Target: DUF5615 domain-containing protein from Alphaproteobacteria.

Target sequence: MLRLLLDECLSPTLVARAQARGVDATHVRFLGKAGYQDYNLIDIILAGEYCFVTNNARDFLKLFAEVEWHDGLVIILPQTRLAEQIVLFEAALDFVGGLDHTINRVVEVHSATDIRLSNLPPDELR

Starting antibody Fv, with heavy (HC) and light (LC) chains each numbered sequentially: VH: QVQLVQSGAEVKKPGASVKVSCKAFGYTSLRARIHWVRQAPGQGLEWVGWIAMLVPFTNYAQKFQGRVTMTRDTSISTAYMELSRLRSDDTAVYYCARQELKKRYFDIWGQGTMVTVSS VL: DIQMTQSPSSVSASVGDRVTIACRASESVFKFLNWYQQRPGKAPQLLIYAASKLQSGVPSRFSGSGSGTDFTLTINSLQPEDFATYYCQQNTRLPTTFGGGTKLEIK

This is the structural model for those sequences.
Amino acid sequence: MLRLLLDECLSPTLVARAQARGVDATHVRFLGKAGYQDYNLIDIILAGEYCFVTNNARDFLKLFAEVEWHDGLVIILPQTRLAEQIVLFEAALDFVGGLDHTINRVVEVHSATDIRLSNLPPDELR
Amino acid sequence: QVQLVQSGAEVKKPGASVKVSCKAFGYTSLRARIHWVRQAPGQGLEWVGWIAMLVPFTNYAQKFQGRVTMTRDTSISTAYMELSRLRSDDTAVYYCARQELKKRYFDIWGQGTMVTVSS
Amino acid sequence: DIQMTQSPSSVSASVGDRVTIACRASESVFKFLNWYQQRPGKAPQLLIYAASKLQSGVPSRFSGSGSGTDFTLTINSLQPEDFATYYCQQNTRLPTTFGGGTKLEIK
Repeated sequence: MLRLLLDECLSPTLVARAQARGVDATHVRFLGKAGYQDYNLIDIILAGEYCFVTNNARDFLKLFAEVEWHDGLVIILPQTRLAEQIVLFEAALDFVGGLDHTINRVVEVHSATDIRLSNLPPDELR
Repeated sequence: QVQLVQSGAEVKKPGASVKVSCKAFGYTSLRARIHWVRQAPGQGLEWVGWIAMLVPFTNYAQKFQGRVTMTRDTSISTAYMELSRLRSDDTAVYYCARQELKKRYFDIWGQGTMVTVSS
Repeated sequence: DIQMTQSPSSVSASVGDRVTIACRASESVFKFLNWYQQRPGKAPQLLIYAASKLQSGVPSRFSGSGSGTDFTLTINSLQPEDFATYYCQQNTRLPTTFGGGTKLEIK
């Protein structure tokens, strides 16, 4: 079962969009209300077995590169208003839903029609 | 020595609850899950669920959803599993096992706790 | 749920023999397949992780191979202490699932 955690930079309203597709999703803002703000986010991501969704490619590509096993990283590269963010996120959900698995995968959303898949670590699943 | 030490054997009547503890020794990292796995007499291994030690995220096997609760007390490095509305087919040895967050295997197991449910 | 099927369910062999135990997953688990040994009256212990990597302290007579859906545990030159039940486990997808076990009887 795909489980999503959405980064602070994304609208919390996207959670409802994922849930409407049967995807178990939450947002870091909701974890903060539960008192988890003192923990490193990477540790929370791993502890919950989340596929993580963010705009912040630089920081999270670096963090995930140091992990032997993860449940996937989705990067929505354009920083846009909510209406376009919804379109990009829905495209990401469709793309990820078509994958056999998300383990050690990076999904880069450049536009609704330009979504790129790679592995991190690069040779893990060869 | 790194080890998990579980609470002692329990004998319960149908309809009761049992709470088993699993205390960690020899390590201090909270970057782990504690899994619970049971084994009925003469049977194989059955996964019950896990609790993460850093934050109390849980995941329960569907069979146990609504009857099992997993908790932890990080100040004493202890995880707990409580199983309610016991029935005779819950008779089993209950093991706890550690999974480090960055790993996909159980490297340390507790000694097991026999739970017997009988009239 | 991913079904894990072990075969055989039991095997009887002599000291010095080579024993092979198979584990099949109902869908790909890649290389993320673990093997555990459980001696009578004891907790399981990790033998092999990631299909083929030996846990620290495990004798070199144990080896694992496979990827995807078909996996094998091999014990070369069987010793008396190897009588136990062996379990495979996938931990790629929840729920983590175990094979039904293979009981190895010596002599």

All structures described here, and all gains, losses and ties in binding, were computed rather than measured.

In the HC K102L variant, predicted recognition of the target was poorer than in the starting design, which remained the running best. The lysine, in CDR-H3, had rested against target L46. Leucine might have suited that hydrophobic neighbour, but the candidate could not be placed reliably on the target, so its contacts offered no explanation.

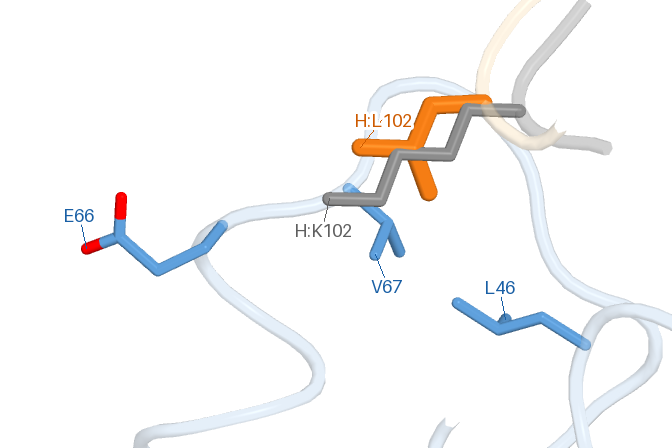
HC K102L, with the old side chain in gray, the new one in orange, and target L46, E66 and V67 in blue. Each close-up shows one of several predicted models, with close polar atoms joined by dashes; the description keeps to bonds found in a majority of the models.

LC F30L was predicted to be beneficial for binding relative to the running best. In CDR-L1, phenylalanine had touched target H101 and L125, whereas leucine kept only H101. Elsewhere, HC W50 gained a hydrogen bond to target E49, so the smaller side chain may have let the Fv settle differently. The edit was carried forward.

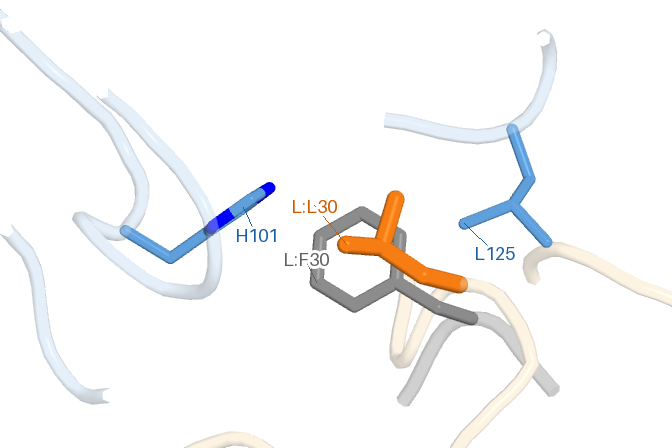
LC F30L beside target H101 and L125.

With HC L101D, the binder was expected to bind far less tightly. This CDR-H3 leucine had packed against L46 and A47 on a target helix, and the aspartate candidate had no dependable binding mode. Placing a charge on that nonpolar patch, near acidic target D43, was probably costly.

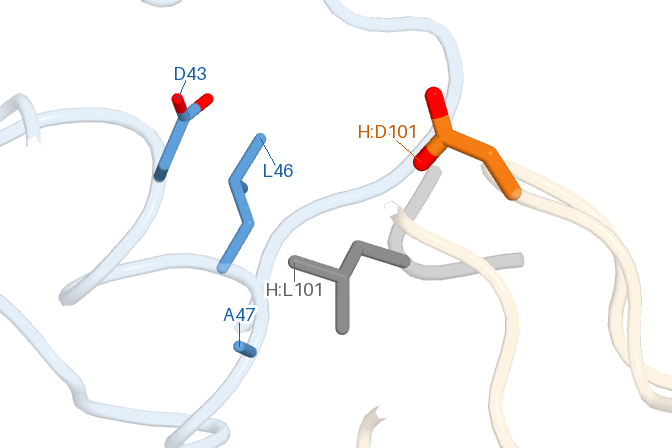
HC L101D with target D43, L46 and A47.

LC L30H was flagged as a possible no-op for predicted affinity. Histidine kept the contact with target H101 and added D100. CDR-H2 gained some packing but lost other contacts, including the hydrogen bond from HC W50 to target E49. These changes may have cancelled out, and leucine stayed.

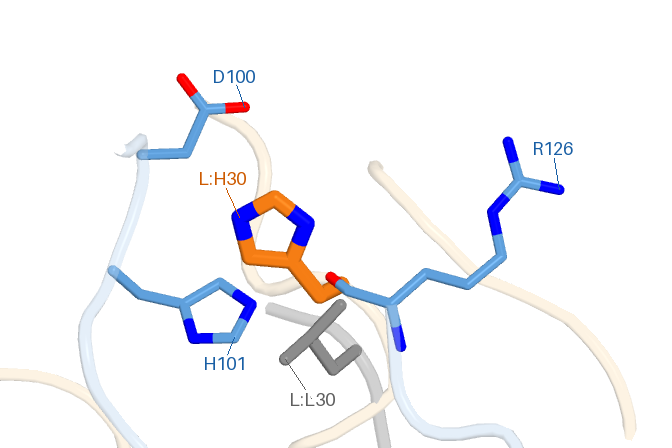
LC L30H near target D100, H101 and R126.

Modelled binding after HC L101R was far worse than that of the running best. No convincing complex emerged once the leucine on target L46 and A47 was replaced. Since both charges had now fared badly here, the patch seemed to require a hydrophobic partner.

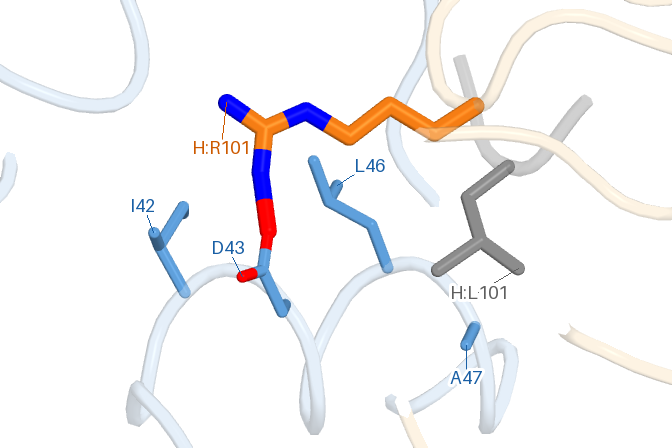
HC L101R with target I42, D43, L46 and A47.

In the presence of HC R104M and LC F32D, predicted binding appeared greatly diminished. Both original residues had leaned on target W69, and the phenylalanine also on I103. The candidate's placement was uncertain. Disrupted packing around the tryptophan was a plausible cause, though the two edits' shares could not be separated.

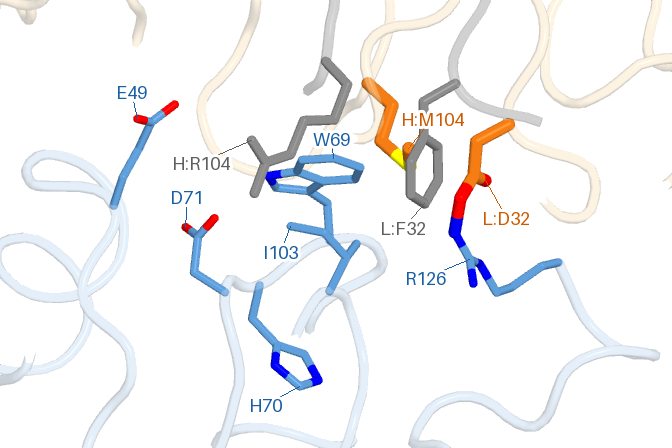
HC R104M and LC F32D among target E49, W69, H70, D71, I103 and R126.

In the variant with HC L30R and HC R31N, computed recognition was poorer than in the running best. In CDR-H1, R31 had formed a salt bridge with target D43, while asparagine found no lasting partner. HC L30 had made no stable contact, and its replacement only grazed target Y39. The lost salt bridge was the likelier cause, but neither edit was tried alone.

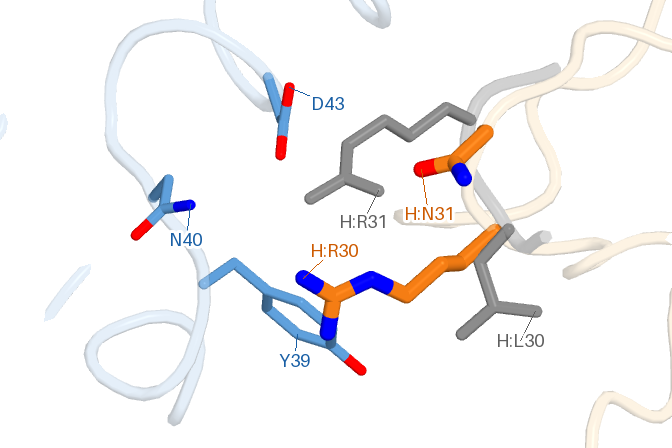
HC L30R and HC R31N near target Y39, N40 and D43.

HC R104E with LC R93H was predicted to be detrimental relative to the running best. Glutamate still lay against target W69, but brought negative charge near target E49 and D71. In CDR-L3, histidine lost the arginine's hydrogen bond to the backbone of target D100 and only brushed that residue. Either edit could have contributed.

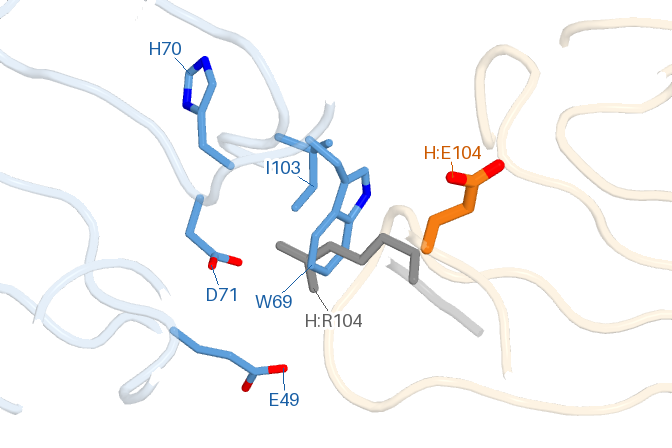
HC R104E with target E49, W69, H70, D71 and I103.

With LC L30F and LC K31N, the binder was expected to bind much less tightly. The restored phenylalanine still met target H101, but asparagine gave up the lysine's packing on target L125 for a glancing contact with R126. HC W50 also lost its hydrogen bond to target E49. Undoing the earlier gain probably explained part of the drop, and the shorter, neutral residue at LC 31 may have added to it.

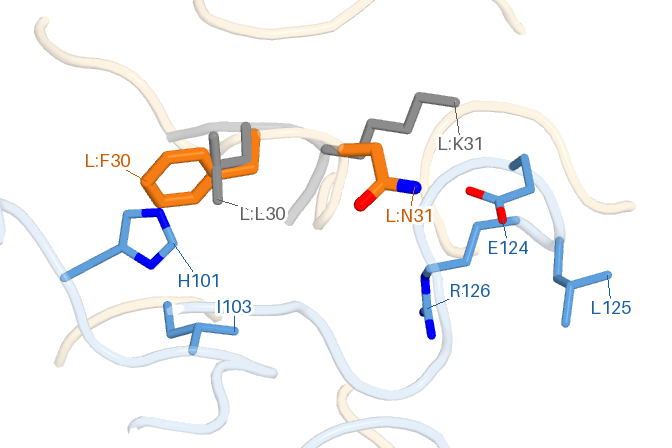
LC L30F and LC K31N with target H101, I103, E124, L125 and R126.

HC R104E alone was flagged for a large predicted affinity loss. Contact with target W69 survived, but HC K102 left target L46 and HC W50 lost its hydrogen bond to target E49, despite new packing elsewhere in CDR-H2. Repulsion from target E49 and D71 was a reasonable inference. The contacts did not explain why the loss had been milder alongside LC R93H.

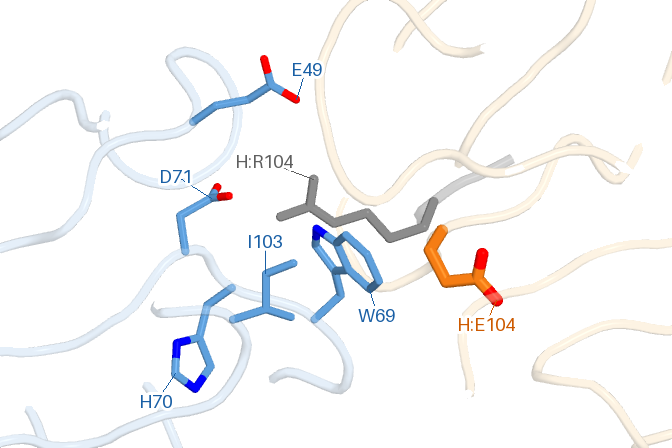
HC R104E beside target E49, W69, H70, D71 and I103.

Computed binding after HC R33Y was far worse than that of the running best. This CDR-H1 arginine had donated hydrogen bonds to the backbone of target L46 and A47 and formed a salt bridge with E49. The tyrosine candidate yielded no trustworthy pose, suggesting that a neutral ring could not replace a positive group at the end of this helix.

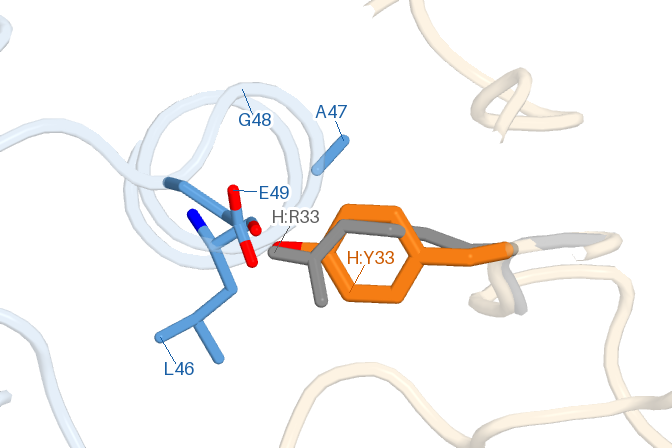
HC R33Y laid onto the earlier design's pose, with target L46, A47, G48 and E49.

In the presence of LC L94D, modelled binding appeared enhanced. The CDR-L3 leucine had only skimmed target M1, R3 and E49. Aspartate sat close to the like-charged E49, so local chemistry did not explain the gain. Elsewhere, HC R33 added packing on target A47, and HC V55 on target D43 and I44, while HC W50 and F57 lost contacts. The edit was kept.

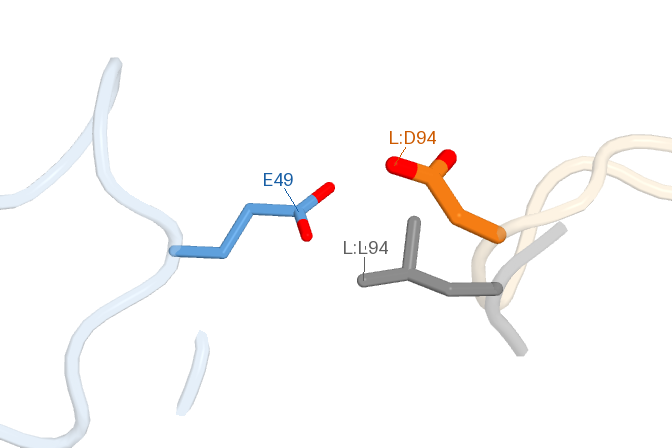
LC L94D near target E49, with the old binder laid onto the new pose.

In the variant with HC R33K and LC F32I, predicted recognition was improved over the running best. Lysine retained the salt bridge to target E49 and the backbone hydrogen bond to A47, though not that to L46. Isoleucine covered target W69 and I103 as phenylalanine had, and HC R104 switched its salt bridge from target E49 to D71. Preserving charge at one site and hydrophobicity at the other may have allowed a better fit. Neither edit could be credited alone, and both were carried forward.

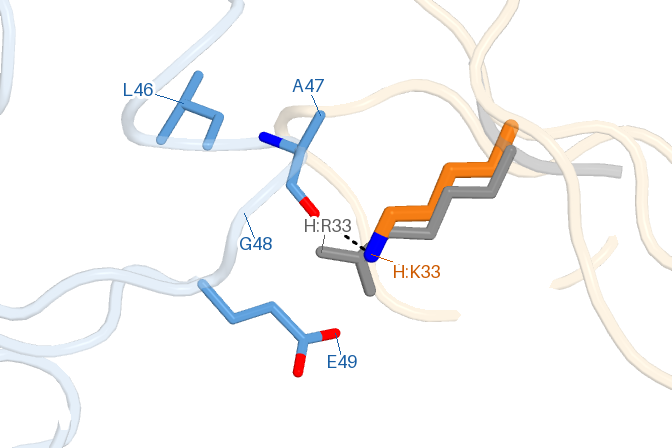
HC R33K with target L46, A47, G48 and E49.

HC Y105R was computed to be beneficial relative to the running best. The CDR-H3 tyrosine had scarcely reached target E68, whereas arginine formed a salt bridge with it. Giving this acidic loop residue a complementary charge likely accounted for the gain, and the candidate became the running best.

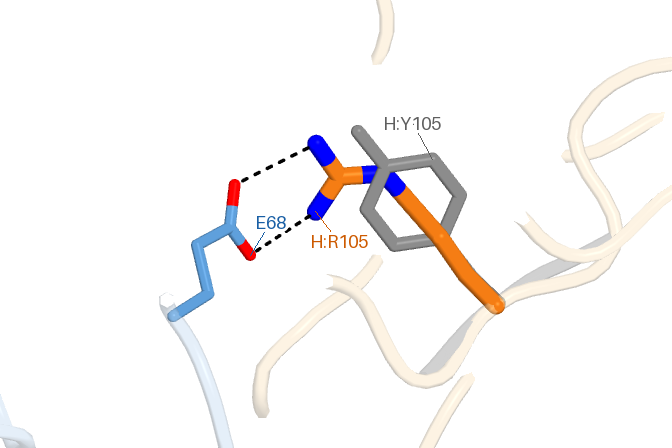
HC Y105R beside target E68.

With LC L30V, the binder was expected to bind about as tightly. Valine met target H101 and I103 just as leucine had, so the shorter aliphatic side chain seemed sufficient. Extra packing by HC R104 and LC T92 brought no evident benefit, and leucine was retained.

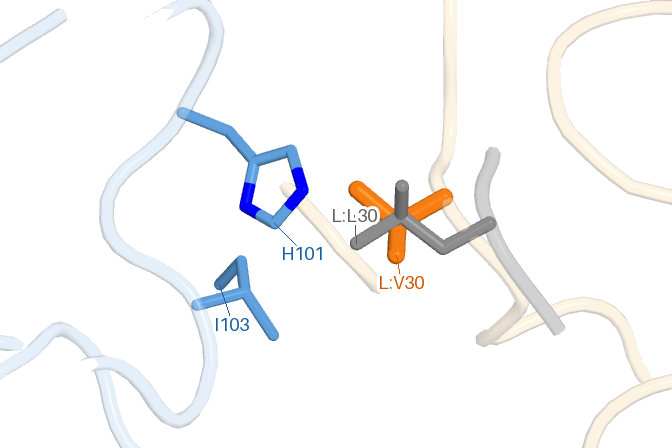
LC L30V with target H101 and I103.

HC F57V with LC L30Y was flagged as a possible no-op for computed affinity. In CDR-H2, valine kept target Y36 but lost I44, A47 and G48. Tyrosine added target W69 to the contacts with H101 and I103, and the backbones of HC P56 and LC D94 gained hydrogen bonds to target Y36 and E49, respectively. Gains may have offset losses, and neither edit was kept.

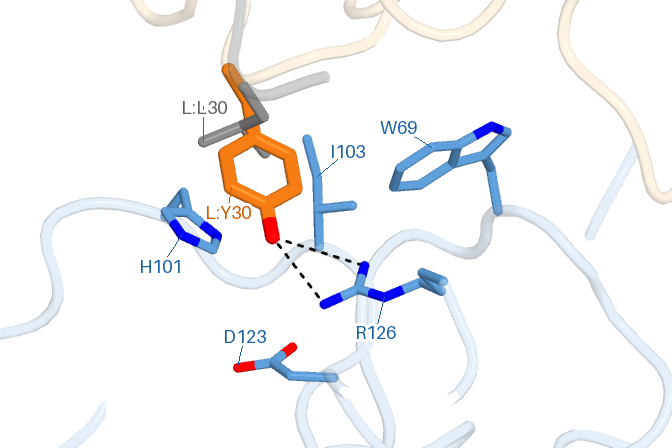
LC L30Y among target W69, H101, I103, D123 and R126.

The best design overall carried HC R33K and Y105R with LC F30L, F32I and L94D. It was predicted to bind far better than the start, with a confidently modelled interface.

Final sequence: VH: QVQLVQSGAEVKKPGASVKVSCKAFGYTSLRAKIHWVRQAPGQGLEWVGWIAMLVPFTNYAQKFQGRVTMTRDTSISTAYMELSRLRSDDTAVYYCARQELKKRRFDIWGQGTMVTVSS VL: DIQMTQSPSSVSASVGDRVTIACRASESVLKILNWYQQRPGKAPQLLIYAASKLQSGVPSRFSGSGSGTDFTLTINSLQPEDFATYYCQQNTRDPTTFGGGTKLEIK

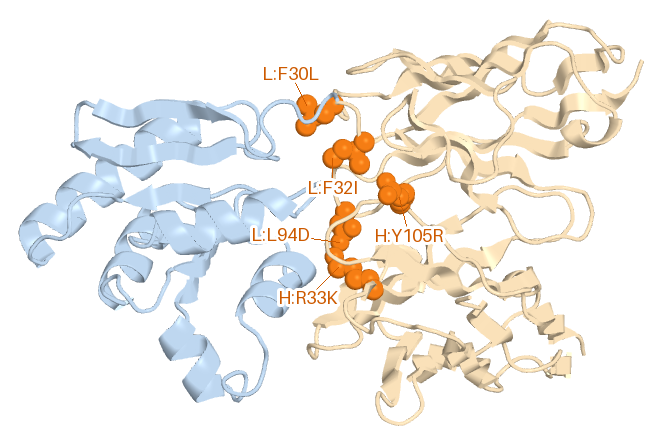
The final complex, with the target in pale blue, the binder in pale orange and side chains differing from the start as orange spheres.

Overall, the predictions favored positive side chains facing the target's acidic residues: HC R31 at D43, HC K33 at E49 and the A47 backbone, HC R104 at D71, and HC R105 at E68. They also favored hydrophobic packing, with HC L101 on target L46 and A47, and LC I32 on target W69 and I103. HC V55, P56 and F57 covered the area around target Y36, Y39 and I44. Lysine was preferred to leucine at HC 102, whose backbone paired with target E68 and W69 in the final model. LC 30 tolerated several side chains, although leucine outranked phenylalanine.

The predictions disfavored either charge at HC 101, glutamate at HC 104 and tyrosine at HC 33. Paired edits also cautioned, less directly, against aspartate at LC 32 and against removing HC R31 or LC K31. Acidic residues were not penalized everywhere, since aspartate was favored over leucine at LC 94.